The binder covers a mostly helical surface of a polymerase beta nucleotidyltransferase domain-containing protein. One helix presents two arginines, a glycine and a pair of leucines, while a neighboring helix and short loops complete the site.

Target sequence: MDRILLNNVFTDEETNALRELKSTLRGLLGNNLVKLVLYGSRVRGDYDTESDIDVAVIIKGLTRELKNQILDVVAEIEIKYLSPLSTLVLSEEDFELLKKRERRIALDIEREGISL

The binder is a nanobody with this starting sequence: QWQLVESGGGLVQAGGSLRLSCTASGFTLGDHSMGWYRQTAGNEREWVAFIDTGGNIDYADSVEGRFTISRDNAKNTVYLQMNSLKPEDTAVYYCAAYVADLESRKLSIYWGQGTPVTVSS

The predicted pose of the binder on its target:
């Protein structure tokens, strides 16, 4: 998370939101958290899409219920810091399939993602 | 059942130090990631510090360099050493245990009852 923070891409509130999200997801998911990365326009420096922070969460053993719980955690943090987080939650299996099929979203996460 | 009990709060002057303790009963604290949060009246709980089961640590920007989280698994206790205290650190401090059961698909944060800290100028 240091490179993005050093470049002043995020406000103080956004930085604190991302640090709490990282800590909370690491605490709740442990070794089942495969990737937690920033991607998209904020990472690329593309000013046309500056309004959202794009976050990808890749986990082992994802279910619909677990995904909803993760998104509830994100929503609580969004409200707490008034910092919208556009969050994509995928299973490891689905992420690997998207990479195999060379889908743009998976390539963006893999090539440009910055680990939190 | 499961219980987290915080202690060590109180009144301290700015620039002073306090050490908070959180002792777990009914479960093994070392099996869980742990955190400290704080809350002022009318606001959401603010995350302060985090320690995982492997000893990796992170802090909120507002406390980094002044606060230290640590864990003593033999005493089933997590600590928050708070140095260079400021009036802005005045809050109720809560210990948190992160609980995950992916088979039952339940994720939750288990909270202590809180210990108040007042930092006077």
């Amino acid at each position: 998370m240091d490179r993005i923070l050093l470049n002043n891409v995020f406000t103080d509130e956004e930085t604190n939101a991302l640090r709490e999200l990282k800590s909370t997801l690491r605490g709740l998911l442990g070794n089942n958290l495969v990737k937690l990365v920033l991607y998209g326009s904020r990472v690329r420096g593309d000013y046309d899409t500056e309004s959202d922070i794009d976050v990808a969460v890749i986990i082992k053993g994802l279910t619909r219920e677990l995904k909803n719980q993760i998104l509830d955690v994100v929503a609580e943090i969004e409200i707490k810091y008034l910092s919208p987080l556009s969050t994509l939650v995928l299973s490891e299996e689905d992420f690997e399939l998207l990479k195999k099929r060379e889908r743009r979203i998976a390539l963006d996460i893999e090539r440009e993602g910055i680990s939190l | 059942q499961w219980q987290l009990v915080e202690s060590g709060g109180g009144l301290v002057q700015a620039g002073g130090s306090l050490r908070l303790s959180c002792t777990a009963s009914g479960f093994t604290l070392g099996d869980h990631s742990m955190g400290w949060y704080r809350q002022t009246a009318g606001n959401e709980r603010e995350w302060v510090a985090f320690i995982d089961t492997g000893g990796n640590i992170d802090y909120a920007d507002s406390v980094e360099g002044r606060f230290t989280i640590s864990r003593d698994n033999a005493k089933n206790t997590v600590y928050l050493q708070m140095n260079s205290l400021k009036p802005e650190d005045t809050a109720v401090y809560y210990c948190a245990a992160y609980v995950a059961d992916l088979e039952s698909r339940k994720l939750s944060i288990y909270w202590g009852q809180g210990t108040p800290v007042t930092v006077s100028s």

Numbering is sequential along each chain and follows no antibody scheme. All structures and outcomes are computed predictions, untested by experiment. Each variant is made from and compared with the working design, the best one so far.

## Variant 1: Asn56Glu and Arg105Asn

Binder Asn56 in CDR2 only grazes target Arg26. Binder Arg105 in CDR3 hydrogen-bonds to target Thr63, lies against Glu65 and bonds to Gln69 through its backbone. The model says Asn56Glu with Arg105Asn strengthens the interface, and both changes are carried forward.

Glu56 forms a salt bridge with target Arg26, while Asn105 keeps the Glu65 and Gln69 contacts but loses Thr63. The new charge pair is a plausible source of the gain, although neither change is made alone.

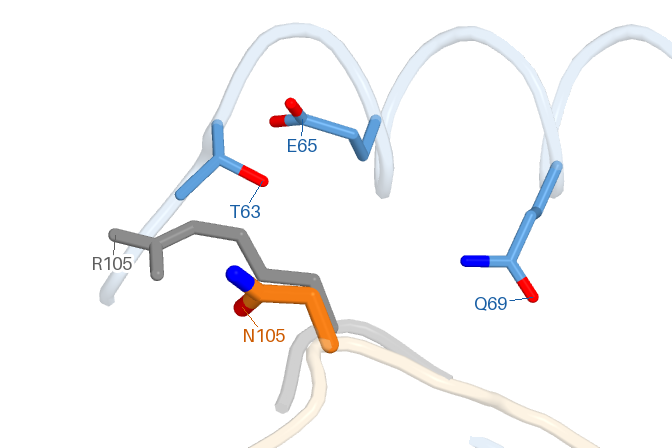
Arg105Asn near target Thr63, Glu65 and Gln69, with the old side chain gray, the new one orange and target residues blue. Here and below, any dashes link polar atoms that lie close in one sampled model; the text counts only contacts that most of the models share.

## Variant 2: Glu56Tyr

Tyrosine replaces binder Glu56, which pairs with target Arg26. The change seems to diminish predicted affinity sharply. No reliable binding arrangement emerges. The starting design docks with a neutral asparagine here, so the ring's bulk may add to the cost of the lost charge.

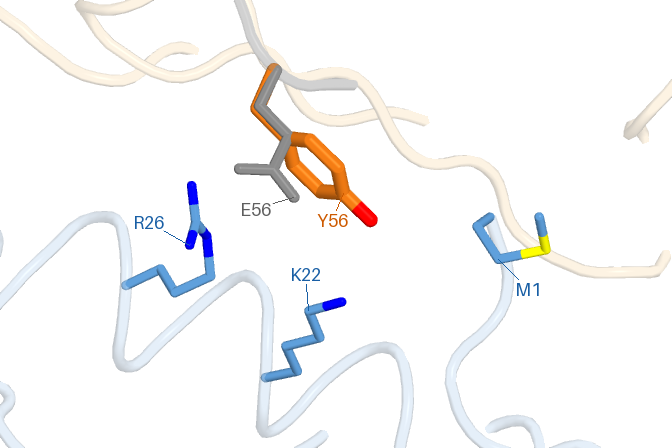
Glu56Tyr laid onto the earlier pose, near target Met1, Lys22 and Arg26.

## Variant 3: Phe50Leu

Binder Phe50 in CDR2 rests against target Ser23, Arg26 and Gly27. If Phe50Leu is introduced, binding is predicted to weaken greatly. The binder's placement becomes uncertain. Glycine leaves a shallow patch on a helix, which a flat ring probably covers better than a branched side chain.

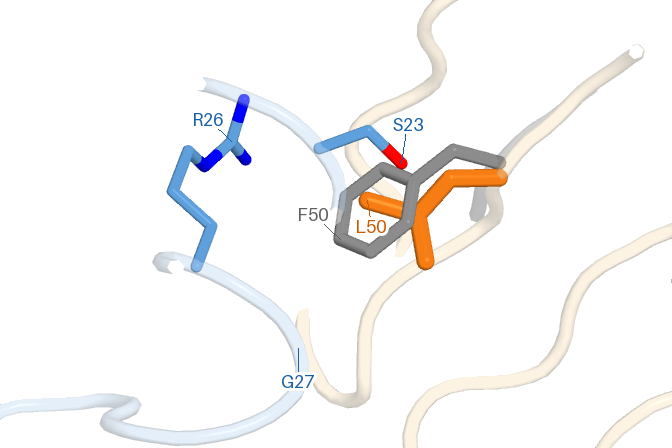
Phe50Leu beside target Ser23, Arg26 and Gly27.

## Variant 4: Phe50Tyr and Glu56Ala

Binder Phe50 and Glu56 both meet target Arg26, by packing and by charge respectively. Given Phe50Tyr and Glu56Ala, the binder is expected to bind far worse. Its contacts cannot be assigned reliably. The added hydroxyl may crowd the helix, and alanine cannot form a salt bridge, but these effects are not separated.

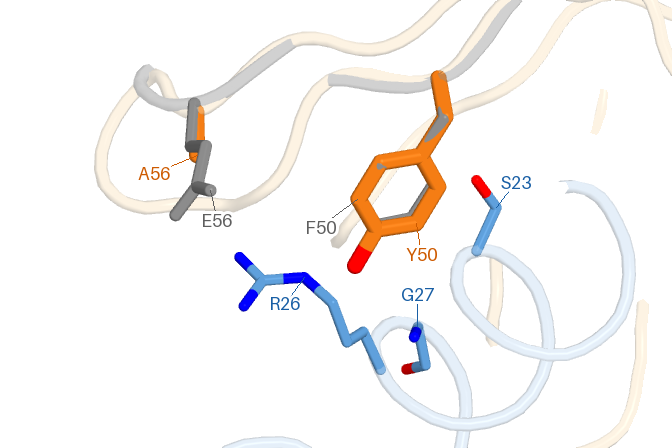
Phe50Tyr and Glu56Ala laid onto the earlier pose, near target Ser23, Arg26 and Gly27.

## Variant 5: Tyr98Asp

Binder Tyr98 in CDR3 covers target Thr24, Gly27 and Leu28. The model says Tyr98Asp severely weakens the interface. No convincing complex forms, perhaps because a short, charged side chain is costly to bury against this largely nonpolar patch.

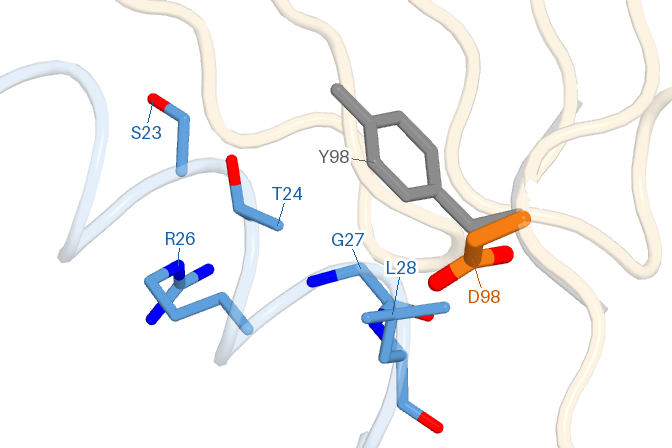
Tyr98Asp laid onto the earlier pose, near target Thr24, Gly27 and Leu28.

## Variant 6: Ser33Asn

Binder Ser33 in CDR1 sits against target Gly27. Ser33Asn seems to diminish predicted affinity greatly. The docking is unresolved, and so close an approach to the target backbone may leave room only for a small residue.

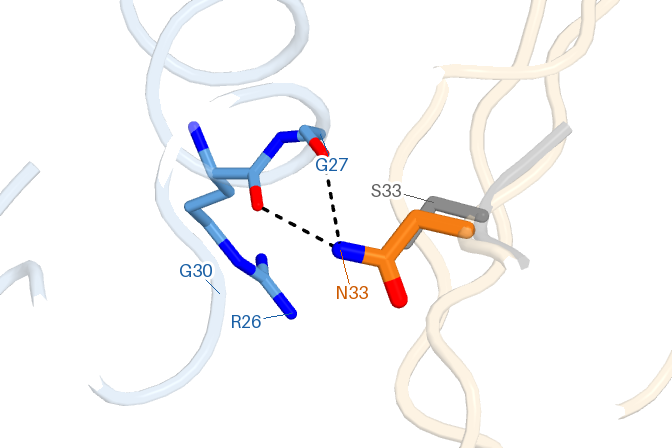
Ser33Asn beside target Arg26, Gly27 and Gly30.

## Variant 7: Asp52His

Binder Asp52 in CDR2 forms a salt bridge with target Arg26. If Asp52His is introduced, binding is predicted to become much weaker. The binder has no dependable position, plausibly because histidine both removes the negative charge and adds bulk.

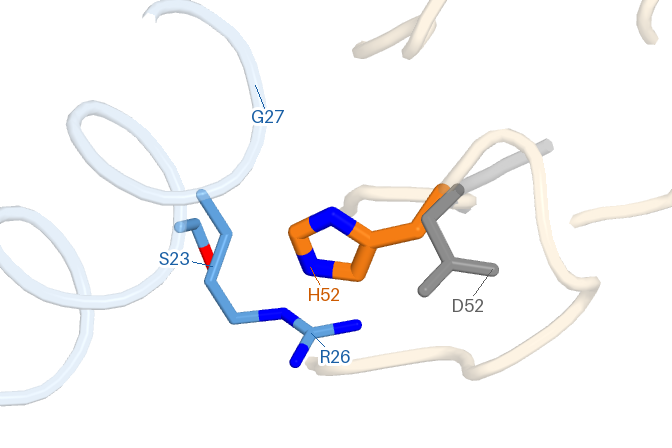
Asp52His laid onto the earlier pose, near target Ser23, Arg26 and Gly27.

## Variant 8: Phe50Trp

Tryptophan enlarges the binder ring that lies over target Ser23, Arg26 and Gly27. With Phe50Trp, the binder is expected to bind far worse. The complex is poorly defined. Together with the leucine result, this suggests a space closely matched to phenylalanine in size and shape.

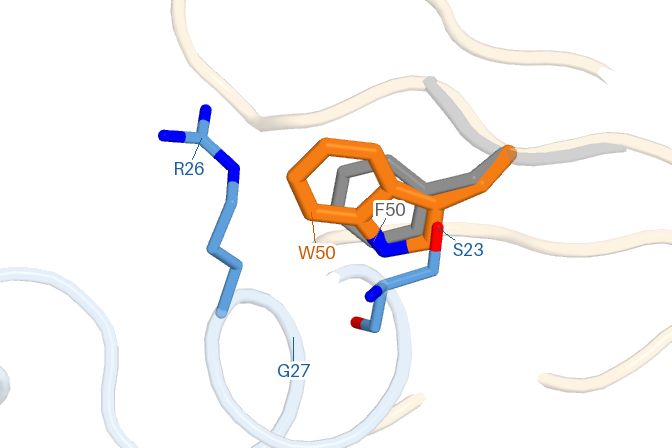
Phe50Trp laid onto the earlier pose, near target Ser23, Arg26 and Gly27.

## Variant 9: Ser33Asn and Glu56Asp

Binder Ser33 touches target Gly27, and binder Glu56 pairs with target Arg26. The model says Ser33Asn with Glu56Asp greatly weakens the interface. No trustworthy arrangement remains. Ser33Asn alone already causes a large loss, so the effect of the shorter acid is unknown.

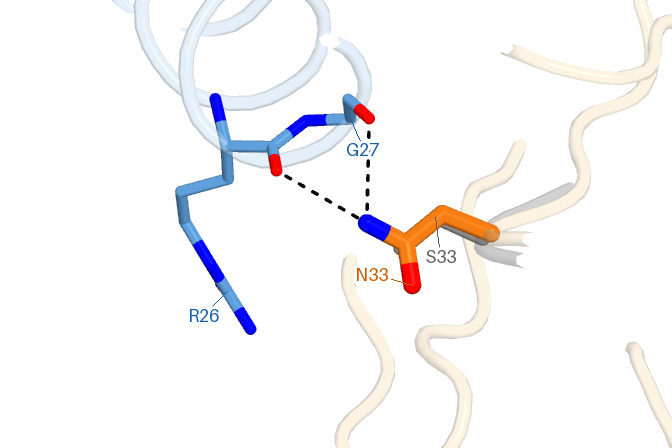
Ser33Asn beside target Arg26 and Gly27.

## Variant 10: Asp58Asn

Binder Asp58 in CDR2 forms a salt bridge with target Arg19, as do framework Asp61 and Glu64. Asp58Asn seems to diminish predicted affinity steeply. The binder cannot be placed with confidence. Asparagine is nearly the same size as aspartate, which points to the charge as important even with other acids nearby.

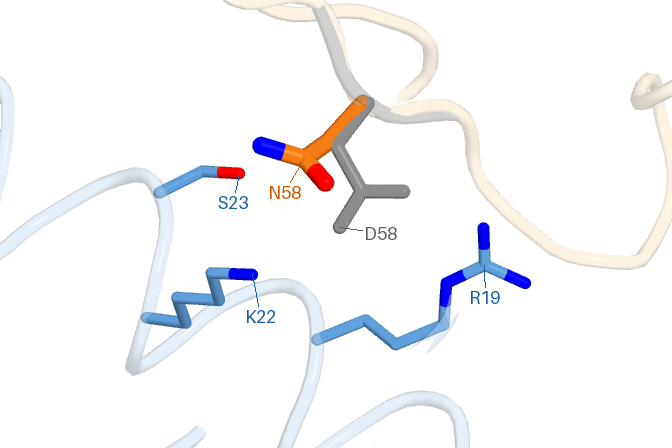
Asp58Asn laid onto the earlier pose, near target Arg19, Lys22 and Ser23.

## Variant 11: Tyr98Thr

Threonine replaces the binder ring that spans target Thr24, Gly27 and Leu28. If Tyr98Thr is introduced, binding is predicted to fall sharply. The docking is again uncertain. A neutral replacement fails as aspartate does, suggesting that the missing ring is the shared problem.

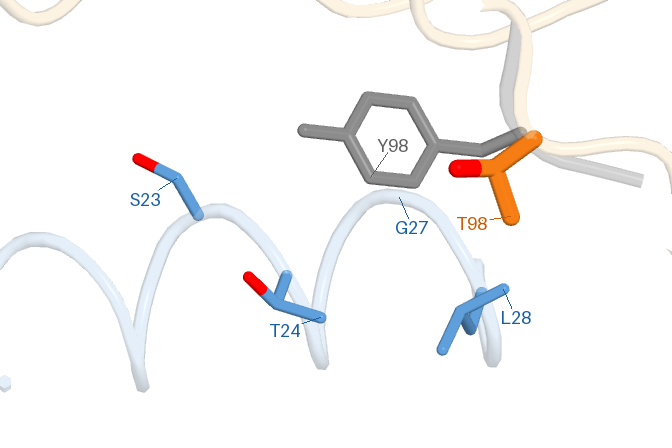
Tyr98Thr laid onto the earlier pose, near target Ser23, Thr24, Gly27 and Leu28.

## Variant 12: Glu56Arg and Ser108Lys

Binder Glu56 pairs with target Arg26, while Ser108 in CDR3 only brushes target Leu28. Given Glu56Arg and Ser108Lys, the binder is expected to bind much worse. No clear binding mode appears. Repulsion between the new arginine and target Arg26 is plausible, though the lysine may contribute.

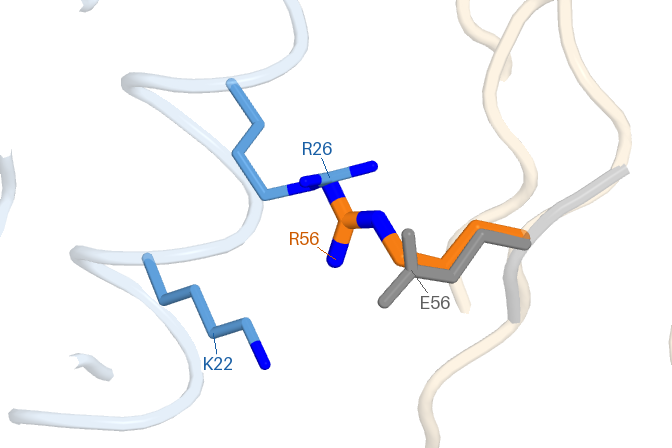
Glu56Arg laid onto the earlier pose, near target Lys22 and Arg26.

## Variant 13: Asp58Tyr

Tyrosine replaces binder Asp58, a partner of target Arg19. The model says this change severely weakens the interface. The contacts are unresolved, but the loss with both a small and a large neutral residue supports a need for negative charge here.

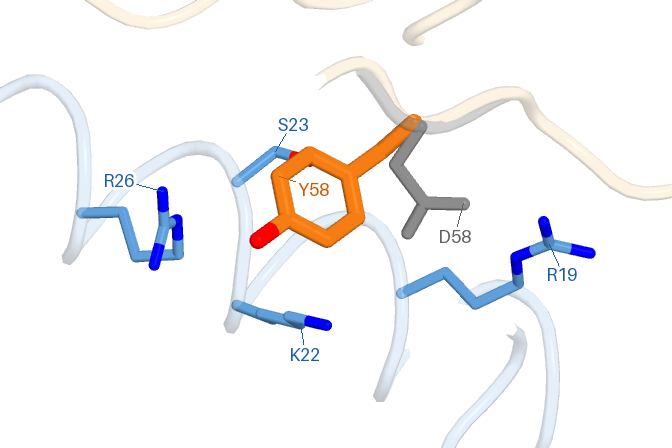
Asp58Tyr laid onto the earlier pose, near target Arg19, Lys22, Ser23 and Arg26.

## Variant 14: Leu102Phe

In the working design, Leu102 in CDR3 makes only marginal contact with target Asn32. Leu102Phe seems to enhance predicted affinity and is carried forward.

Phe102 settles against target Leu29, Asn32 and Leu66, and binder Asn105 now also meets Leu66. The larger hydrophobic side chain probably fills space beside the target's leucines more completely.

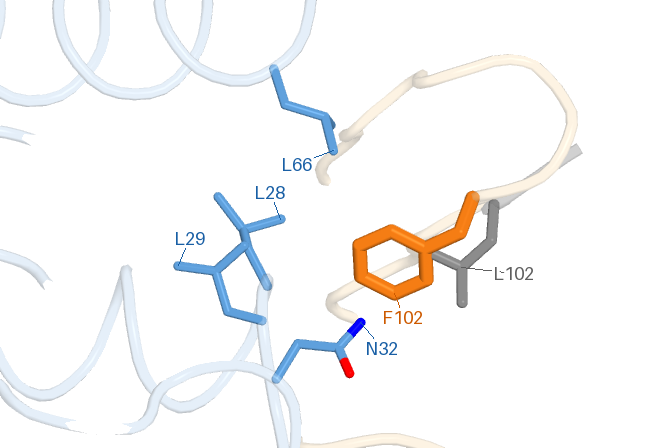
Leu102Phe beside target Leu28, Leu29, Asn32 and Leu66.

## Variant 15: Asn105Gly

Binder Asn105 now hydrogen-bonds to target Thr63, lies against Leu66 and bonds to Gln69 through its backbone. If Asn105Gly is introduced, binding is predicted to weaken, so asparagine stays. Glycine only skims target Glu65, Leu66 and Gln69. Removing the side chain likely costs both direct contacts and some loop rigidity.

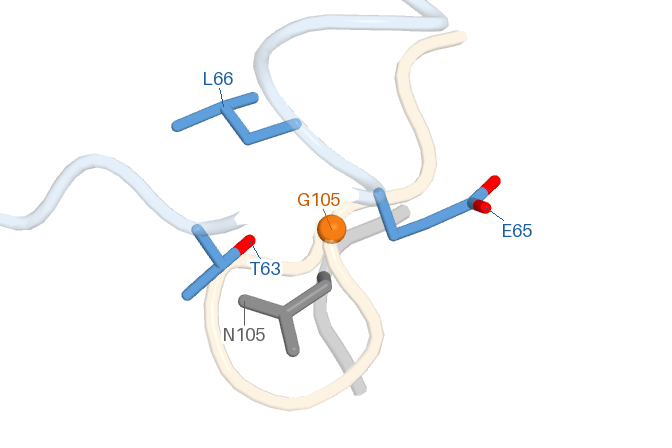
Asn105Gly beside target Thr63, Glu65 and Leu66.

## Variant 16: Ser104Arg

Binder Ser104 in CDR3 has no consistent contact with the target. Given Ser104Arg, the binder is expected to bind better, and the change joins the working design.

Arg104 only grazes target Glu65. Elsewhere, binder Asp61 gains packing and a backbone hydrogen bond with target Asn16 but approaches the like-charged target Asp12, and binder Leu107 loses its packing against target Gln69. Attraction to Glu65 may help, but the contacts do not clearly explain the gain.

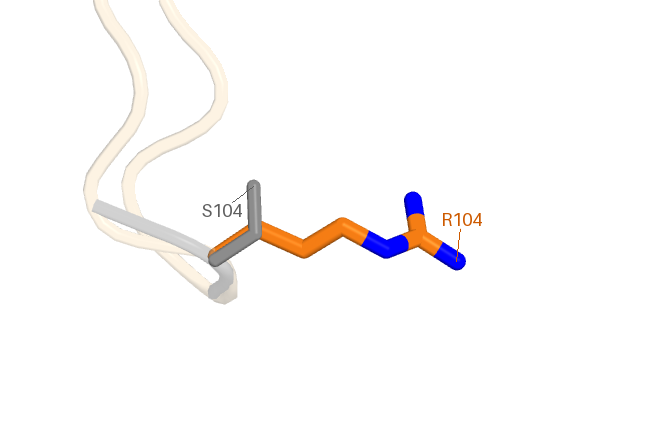
Ser104Arg, with no target residue close enough to be drawn.

## Variant 17: Asn105Phe and Ser108Glu

Binder Asn105 now hydrogen-bonds to both target Thr63 and Glu65, while binder Ser108 lightly touches target Leu28. The model says Asn105Phe with Ser108Glu greatly weakens the interface.

Phe105 still meets target Thr63 and Leu66 and keeps the backbone bond to Gln69, but the side-chain hydrogen bonds disappear. Glu108 remains peripheral. The lost bonds may explain the result, although a penalty from the added charge cannot be excluded.

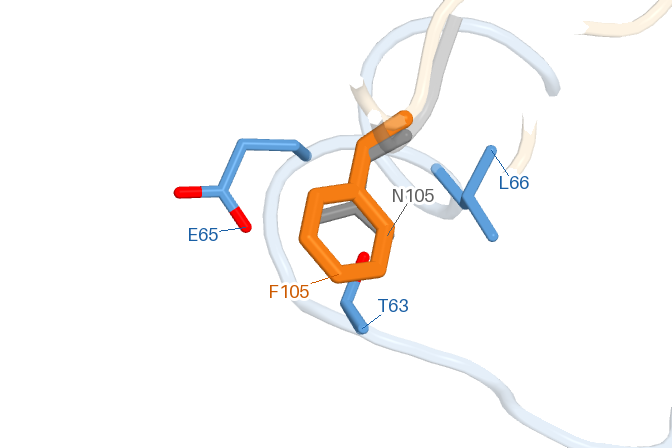
Asn105Phe beside target Thr63, Glu65 and Leu66.

## Variant 18: Tyr98Phe

This change removes the hydroxyl from the binder ring over target Thr24, Gly27 and Leu28. Tyr98Phe seems to diminish predicted affinity, though less than aspartate or threonine does here. Phe98 touches the same residues, and binder Asp61 is no longer close to target Asp12. The ring appears to do much of the work, while the contacts leave the hydroxyl's benefit unexplained.

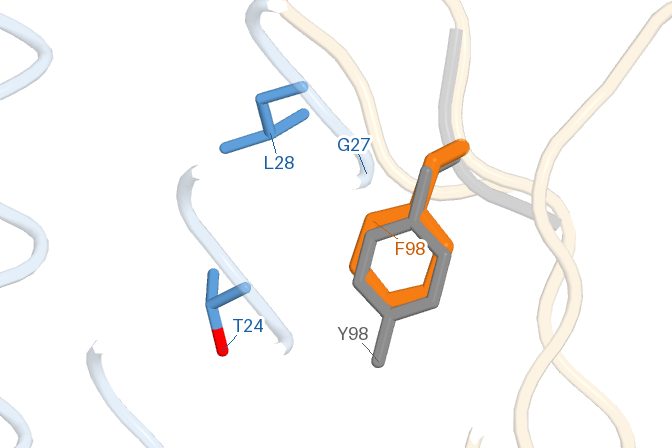
Tyr98Phe beside target Thr24, Gly27 and Leu28.

## Variant 19: Phe102Tyr

Binder Phe102 nestles against target Leu29, Asn32 and Leu66. If Phe102Tyr is introduced, binding is predicted to weaken drastically. No reliable complex results. A site that accepts leucine and prefers phenylalanine may have neither room nor a bonding partner for a hydroxyl.

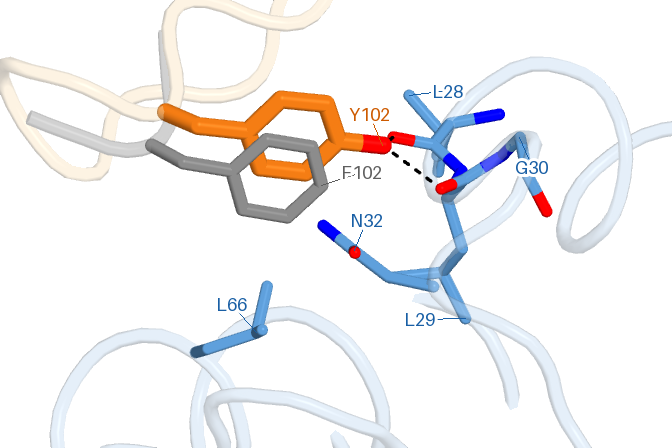
Phe102Tyr beside target Leu28, Leu29, Gly30, Asn32 and Leu66.

## The final design

The best design is variant 16, which carries Asn56Glu, Leu102Phe, Ser104Arg and Arg105Asn. It is predicted to bind far better than the starting design, and its interface is modelled with confidence.

Final sequence: QWQLVESGGGLVQAGGSLRLSCTASGFTLGDHSMGWYRQTAGNEREWVAFIDTGGEIDYADSVEGRFTISRDNAKNTVYLQMNSLKPEDTAVYYCAAYVADFERNKLSIYWGQGTPVTVSS

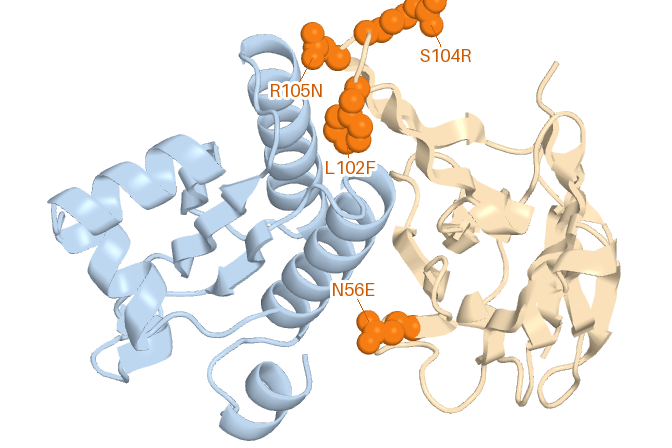
The final complex, with the target pale blue, the binder pale orange and side chains that differ from the start as orange spheres.

## What the target wants from a binder

The predictions favor acids facing the target's arginines: binder Asp52 and Glu56 at Arg26, and binder Asp58 at Arg19. Around target Gly27 they favor a close fit, made by the binder's small Ser33 and the rings of Phe50 and Tyr98. In CDR3 they also favor nonpolar Phe102 against target Leu29 and Leu66, hydrogen-bonding Asn105 beside target Thr63 and Glu65, and, for less clear reasons, Arg104. Binder Glu44, Arg45, Trp47, Tyr59, Asp61, Glu64 and Leu107 also contact the target, but no variant probes them.

The predictions argue against removing the negative charge at binder position 52, 56 or 58, enlarging Ser33, resizing Phe50, or stripping the ring or hydroxyl from Tyr98. They likewise disfavor a hydroxyl on Phe102 and glycine at 105. Aromatic residues are not interchangeable on this surface: the model prefers phenylalanine at 50 and 102, but tyrosine at 98.